Editing a minibinder against a minor tail protein

The target is a minor tail protein, or possibly one domain of it: MGASLYPPPTQGVETTSSGFTIADSTQFSLSSFSARRFNGVVSFQVFLSVLKTISAGSTAPYNLPDVTVGTLPAGWRPSMTQTAIFSTGYADGEADVRSDGTIVLRTTNTYSLRNATDGSGGVADNIILSCTFVQ

The starting minibinder is: HDEEFLRRNAQAFVDPDRGRYLLLVRYVADRFSDEAEREARRLARRAARYFFEGELGLSTDRYTMRVRRFIDRDGRPALIVRFRLRR

Predicted structure:
Amino acid sequence: MGASLYPPPTQGVETTSSGFTIADSTQFSLSSFSARRFNGVVSFQVFLSVLKTISAGSTAPYNLPDVTVGTLPAGWRPSMTQTAIFSTGYADGEADVRSDGTIVLRTTNTYSLRNATDGSGGVADNIILSCTFVQ
Amino acid sequence: HDEEFLRRNAQAFVDPDRGRYLLLVRYVADRFSDEAEREARRLARRAARYFFEGELGLSTDRYTMRVRRFIDRDGRPALIVRFRLRR
């Protein structure tokens, strides 16, 4: 279940792999989600596939449009907005993890999130996003 | 203390079924400089030893590392390091 959990849970650690909701299933698909919590500290990771290309902006600092990818399950959310890092292997960027549980991708500094549909073009990007915070 | 510092500044992605052993590190800098990049790389290597060697018993001798300068929407500088074990 939690192949993406790291480090392995210890005694007294709560875990979940359910309850993450994709904001727009035409834009993203959920490959996996896992989270753990100990003493009010939450660590989660989510793995998404990009279904439609999202282009970075053409004006400095070349941010993505704000893109909501999904929502953390209730009880697994921060009390205030956190900055998370994410990577697709092609792009690296920052996202907000908000107190209502929504996760918004903000900037990749020029790099698009890509989906190519033919066998000779680019490859569909997968997003790896994780965050650790105190509730 | 070292563990808390690494936890705040580094996130490990471990998916053995897909062969993915990845570390993402955000190093906040006052400004971009060669020194800031060296510190970001040093932090990433320390985090890799902690998460991969210490917790998984995996060698960190073979890896790739990418450091990118990153400017957020507020114009604040940071460095994002992607550290990947080579298998």

All structures and binding effects described here are predicted by computation, and none has been measured.

The first step is Q11S + D17A + D72S. The binder's Q11, in strand 1, rests on target S130, loop residue D17 has no lasting contact, and D72, in strand 3, lies near the target's negative E94. Together the edits are predicted to boost binding greatly, and this design becomes the template for further edits. S11 still meets S130, A17 remains free, and S72 hydrogen-bonds to E94. Replacing a repulsion with a hydrogen bond is a plausible cause, though no edit is tested alone.

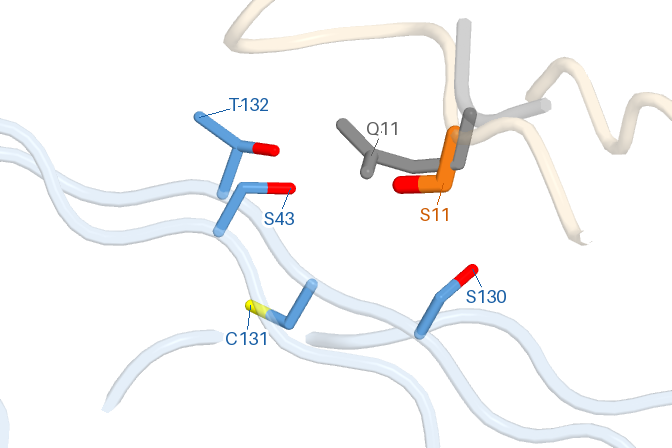
Q11S near target S130, C131 and T132, with the old side chain gray, the new one orange and target residues blue. In every panel, a dashed line is a polar contact in that particular model; the text goes by what most predictions agree on, which may be fewer bonds.

Next comes L24A + V25K + S72T. In strand 2, L24 lies across target I85, F86 and S87 while V25 grazes I85; S72 bonds to E94. The predicted effect is strongly negative, so the template stands. The binder shifts, A24 reaches only I85, K25 has no steady partner, and T72 loses the hydrogen bond. Reduced nonpolar contact and the missing bond may both contribute.

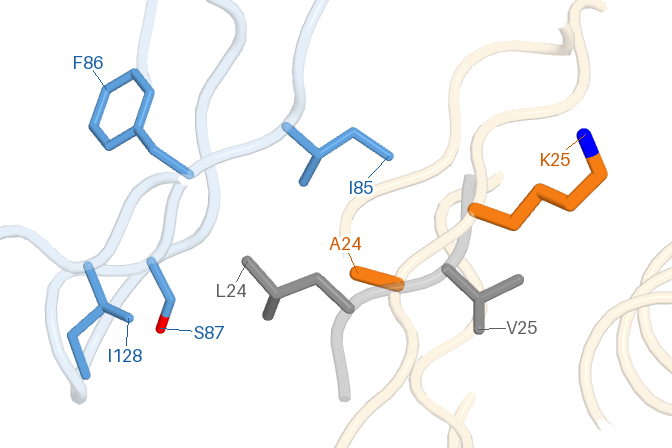
L24A and V25K beside target I85, F86, S87 and I128.

R68K alters a strand 3 arginine that forms a salt bridge with target D92, hydrogen-bonds to the Y90 backbone and leans on Y111. The variant is predicted to bind more weakly and is dropped. Lysine only brushes target A91 and D92. Positive charge alone is evidently insufficient, perhaps because lysine cannot reproduce the hydrogen bonds of arginine's broad, flat tip.

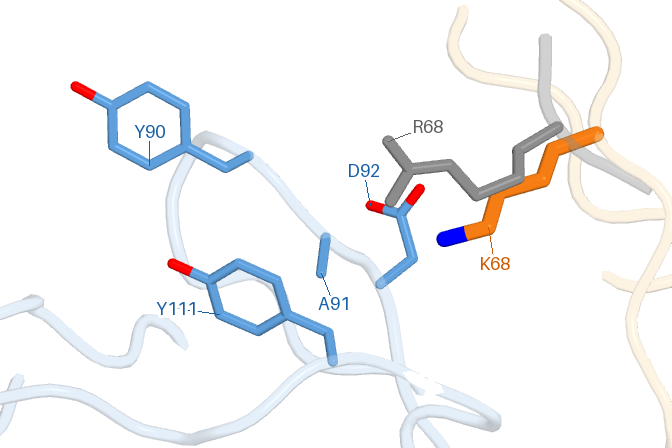
R68K with target Y90, A91, D92 and Y111.

In S11I + F70I + I71V, the first edit replaces the serine against target S130. The others lie in strand 3, where F70 covers target G93, E94 and T107 through N109, and I71 makes a backbone hydrogen bond to N109. The set is predicted to destabilize the complex greatly and is not kept. I11 adds contact with target I85, I70 loses G93, and V71 keeps its bond and reaches P61. Elsewhere, the binder's V14 loses its backbone bond to target Q45, so the bulkier residue 11 may be disturbing strand 1.

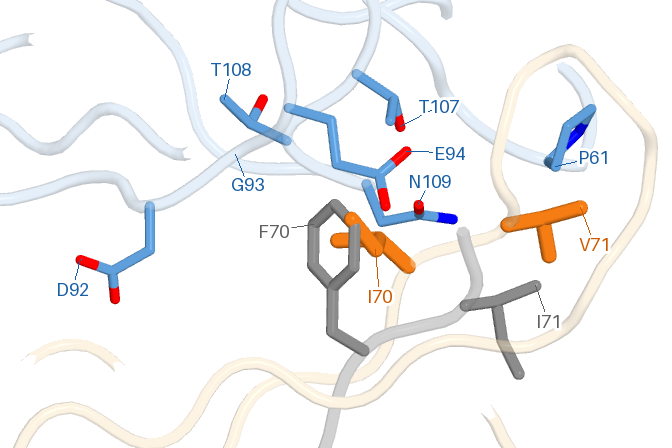
F70I and I71V among target P61, G93, E94 and T107 through N109.

The step F13D + V14N + V25I changes that V14, the lightly engaged V25, and F13, which sits in strand 1 against target Q45, F47 and I128. It is far inferior by the score and is discarded. No reliable bound arrangement emerges. Aspartate is probably a poor substitute for a ring beside the nonpolar F47 and I128, but the other edits may share the blame.

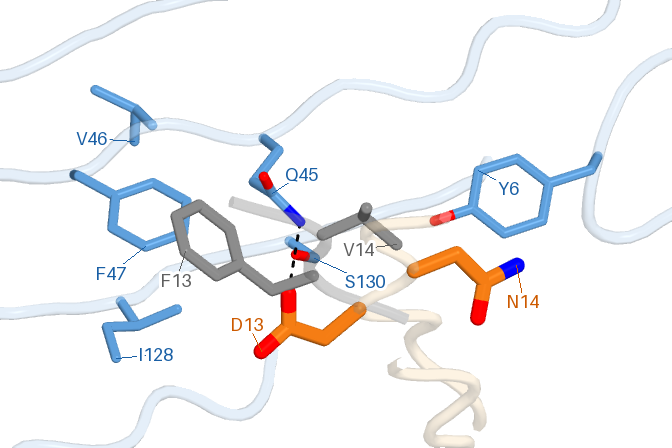
F13D and V14N near target Q45, V46, F47 and I128.

S11Y, on its own, puts a large ring where serine meets target S130. It is predicted to diminish binding sharply, and serine stays. The binder can no longer be placed with confidence. Read alongside the isoleucine variant, this suggests that position 11 has little room for bulk.

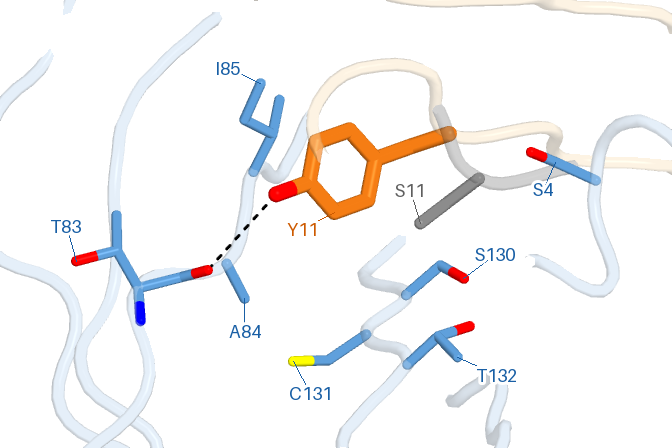
S11Y near target I85, S130, C131 and T132.

R7D + L24M + S72Y touches three separate sites. R7, in helix 1, lies against target T132 and V134, L24 covers I85 through S87, and S72 bonds to E94. This design is predicted to bind far more weakly and is set aside. Its position on the target is uncertain, so the charge reversal, the more flexible methionine and the much larger tyrosine all remain suspects.

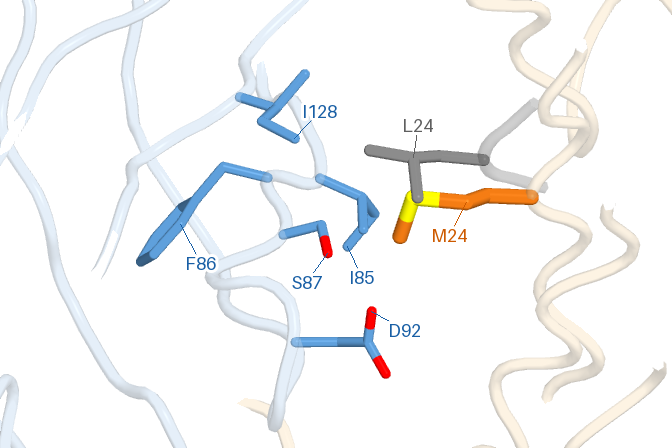
L24M beside target I85, F86, S87 and I128.

With R20V, a strand 2 arginine that only skims target F47 gives way to a short, branched residue. The predicted effect is negative, and the template is unchanged. Valine makes no lasting contact. Arginine's reach may be useful, although so faint a contact hardly explains the result.

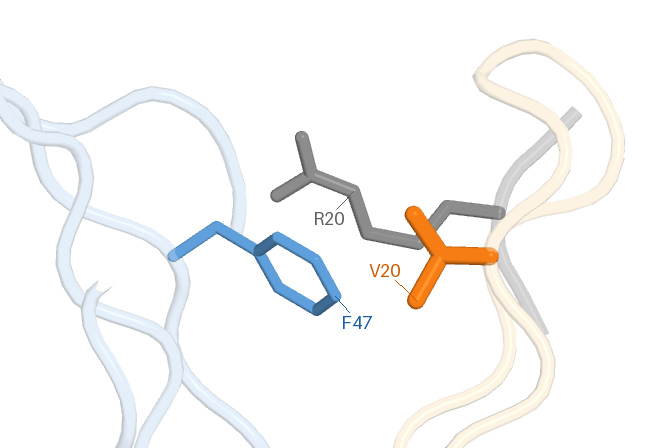
R20V and target F47.

F13Y + R66K + I80L makes three conservative swaps. F13 meets target Q45, F47 and I128; R66, in strand 3, pairs with D92 and bonds to the G89 backbone; I80, in strand 4, rests on I85 and D92. The combination is predicted to destabilize the complex severely and is not adopted. With no dependable model of the complex, the cause is unresolved, but at least one of these sites seems sensitive to exact side-chain shape.

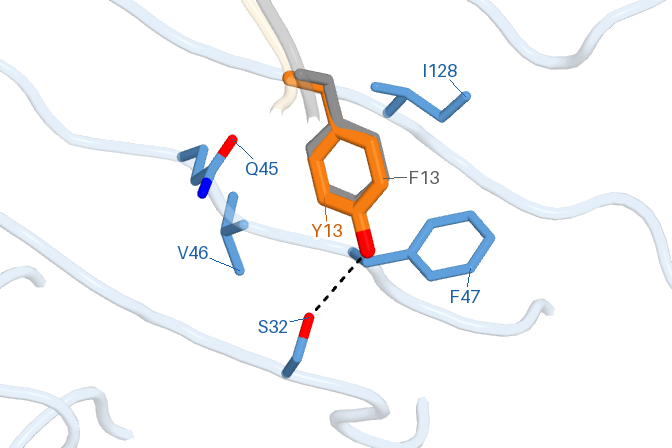
F13Y near target S32, Q45, V46, F47 and I128.

The step A12F + R68W + I80L enlarges A12, a strand 1 residue in glancing contact with target Q45 and S130. It also replaces R68, partner of target Y90, D92 and Y111, and again I80, beside I85 and D92. Predicted binding diminishes greatly, and the edits are dropped. The binder finds no well-defined placement. Tryptophan cannot form the salt bridge, and either new ring could crowd the interface.

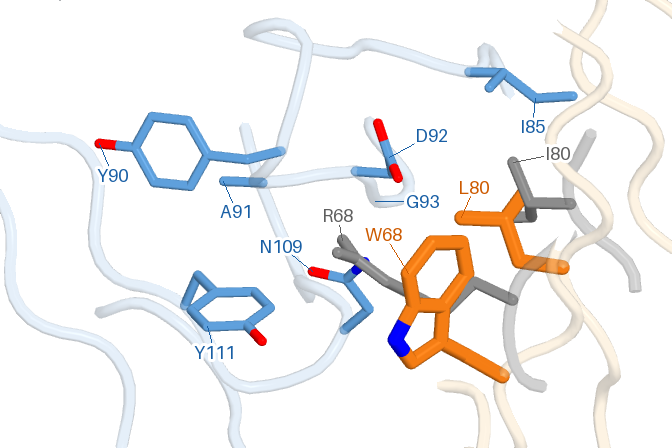
R68W and I80L around target I85, Y90, D92, N109 and Y111.

R68I alone exchanges the arginine that engages target Y90, D92 and Y111 for a nonpolar residue. The result is far inferior by the score, so the template keeps R68. The bound arrangement is again uncertain. An isoleucine side chain offers no hydrogen bond, which probably suits the charged D92 poorly.

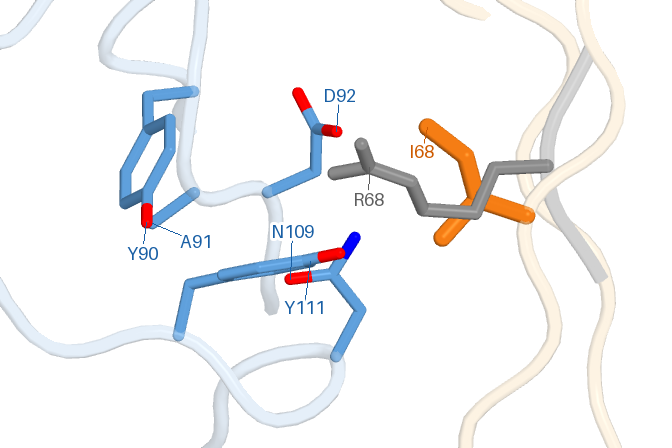
R68I with target Y90, D92, N109 and Y111.

L24F + R26L + F70Y follows. L24 spans target I85 through S87, its strand 2 neighbor R26 touches I85 and forms a salt bridge with E94, and F70 covers the patch around G93 and T108. The predicted effect is large and negative, and nothing is carried forward. F24 trades target F86 for I128, and Y70 loses T108 but hydrogen-bonds to the E94 and T107 backbones. L26 keeps only I85, and the binder's S72 also releases E94. Stripping that carboxylate of these partners may outweigh the new bonds.

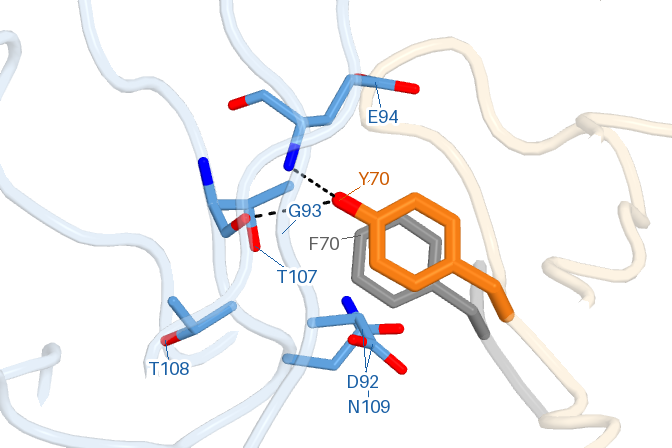
F70Y among target G93, E94, T107, T108 and N109.

F70T + R73G + I80N shrinks the ring at 70, makes the contact with target I85 and D92 polar, and removes R73. That loop arginine pairs with target D66, bonds through its backbone to E94 and lies against the like-charged R106. The design is predicted to bind much more weakly and is discarded. No trustworthy complex results, plausibly because nonpolar surface and a salt bridge are given up together.

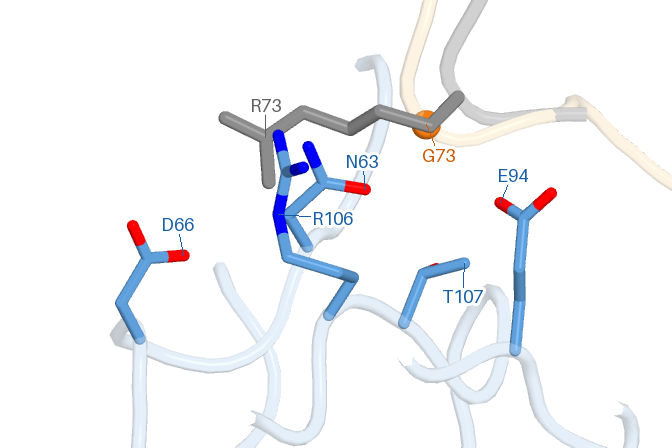
R73G near target N63, D66, E94, R106 and T107.

A12E places a charge at the alanine that grazes target Q45 and S130. It is predicted to diminish binding, and alanine is retained. E12 makes a backbone hydrogen bond to S130, but the binder's R7, L24 and R66 lose contacts with target T132, S87 and G89, respectively. Accommodating the longer side chain may nudge the whole binder.

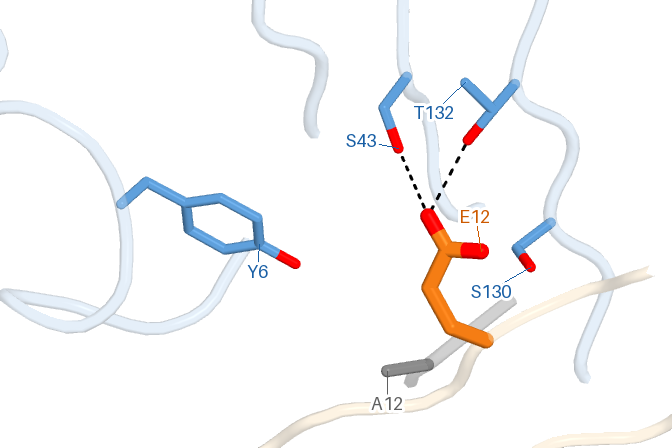
A12E near target Y6, S43, S130 and T132.

R84E reverses the charge of a strand 4 residue with no steady target contact. The edit is predicted to stabilize the complex and joins the template. Glutamate has no steady contact either, so the interface offers no direct explanation. A better charge balance within this arginine-rich binder is one possibility.

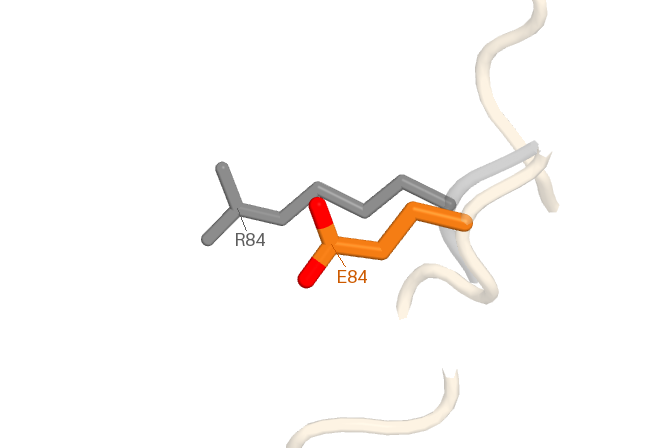
R84E, with no target residue close enough to be drawn.

R7F + A12L + F13N acts on the new template, in which R7 touches target T132, the A12 backbone bonds to S130, and F13 meets Q45, F47 and I128. The variant is inferior by the score and is not kept. F7 still touches T132, but L12 loses the backbone bond. N13 retains I128 and hydrogen-bonds to S130 while giving up Q45 and F47, so a small polar residue may not repay the loss of the ring.

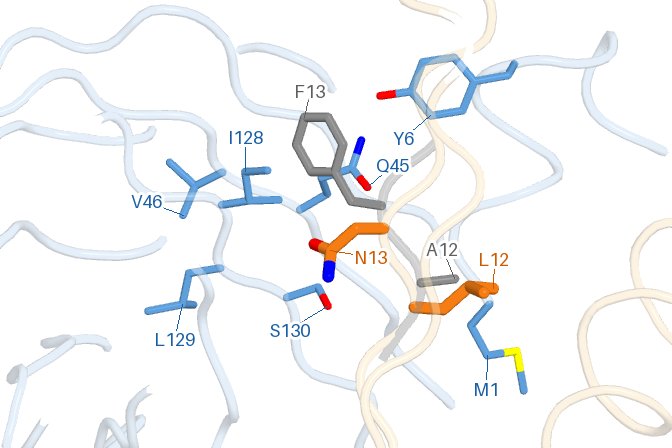
F13N and A12L near target Y6, Q45, I128 and S130.

R31S + R68S + F70I changes a loop arginine with no lasting contact, the arginine holding target Y90, D92 and Y111, and the ring over G93, E94 and T107 through N109. The trio is predicted to boost binding and becomes the template. S31 stays free, S68 hydrogen-bonds to both D92 and N109, and I70 keeps the ring's contacts except T107. Serine seems to supply polar contacts that lysine and isoleucine do not, and the smaller residues at 68 and 70 may fit well together. No edit can be credited separately, and F70I also appears in an earlier, much poorer design.

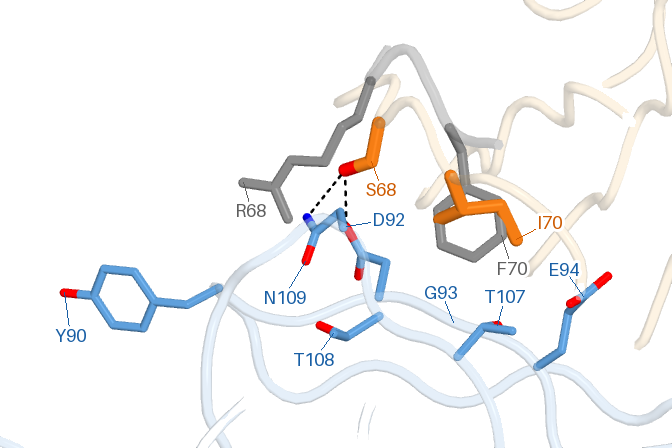
F70I and R68S among target D92, G93, E94, T108 and N109.

The best design overall carries Q11S + D17A + R31S + R68S + F70I + D72S + R84E. It has a confidently modelled interface and is predicted to bind far more tightly than the start. Its sequence is: HDEEFLRRNASAFVDPARGRYLLLVRYVADSFSDEAEREARRLARRAARYFFEGELGLSTDRYTMRVSRIISRDGRPALIVRFELRR

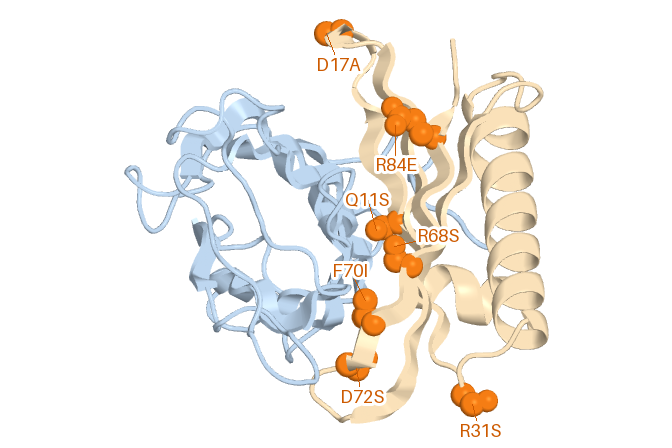
The whole final complex, with the target pale blue, the binder pale orange and side chains that differ from the start as orange spheres.

Against this target, the predictions favor nonpolar contacts bordered by well-placed polar groups, although many preferences rest on combined edits. Binder F13 covers target F47 and I128, L24 and I80 meet I85, and a sizeable nonpolar residue at 70 lies over G93 and T108. Position 11 is best kept small, as a serine that can hydrogen-bond to target S130.

The target's acidic residues call for complementary partners: binder R26 and S72 for E94, R66 and a hydrogen-bonding residue at 68 for D92, and R73 for D66. At 68, the predictions favor arginine, or serine accompanied by I70 and S31, over lysine or isoleucine. They also favor keeping R20 and placing glutamate at 84. They disfavor bulk at 11, larger residues at 12, polar replacements for F13 and, more tentatively, a negative charge at 72 facing target E94.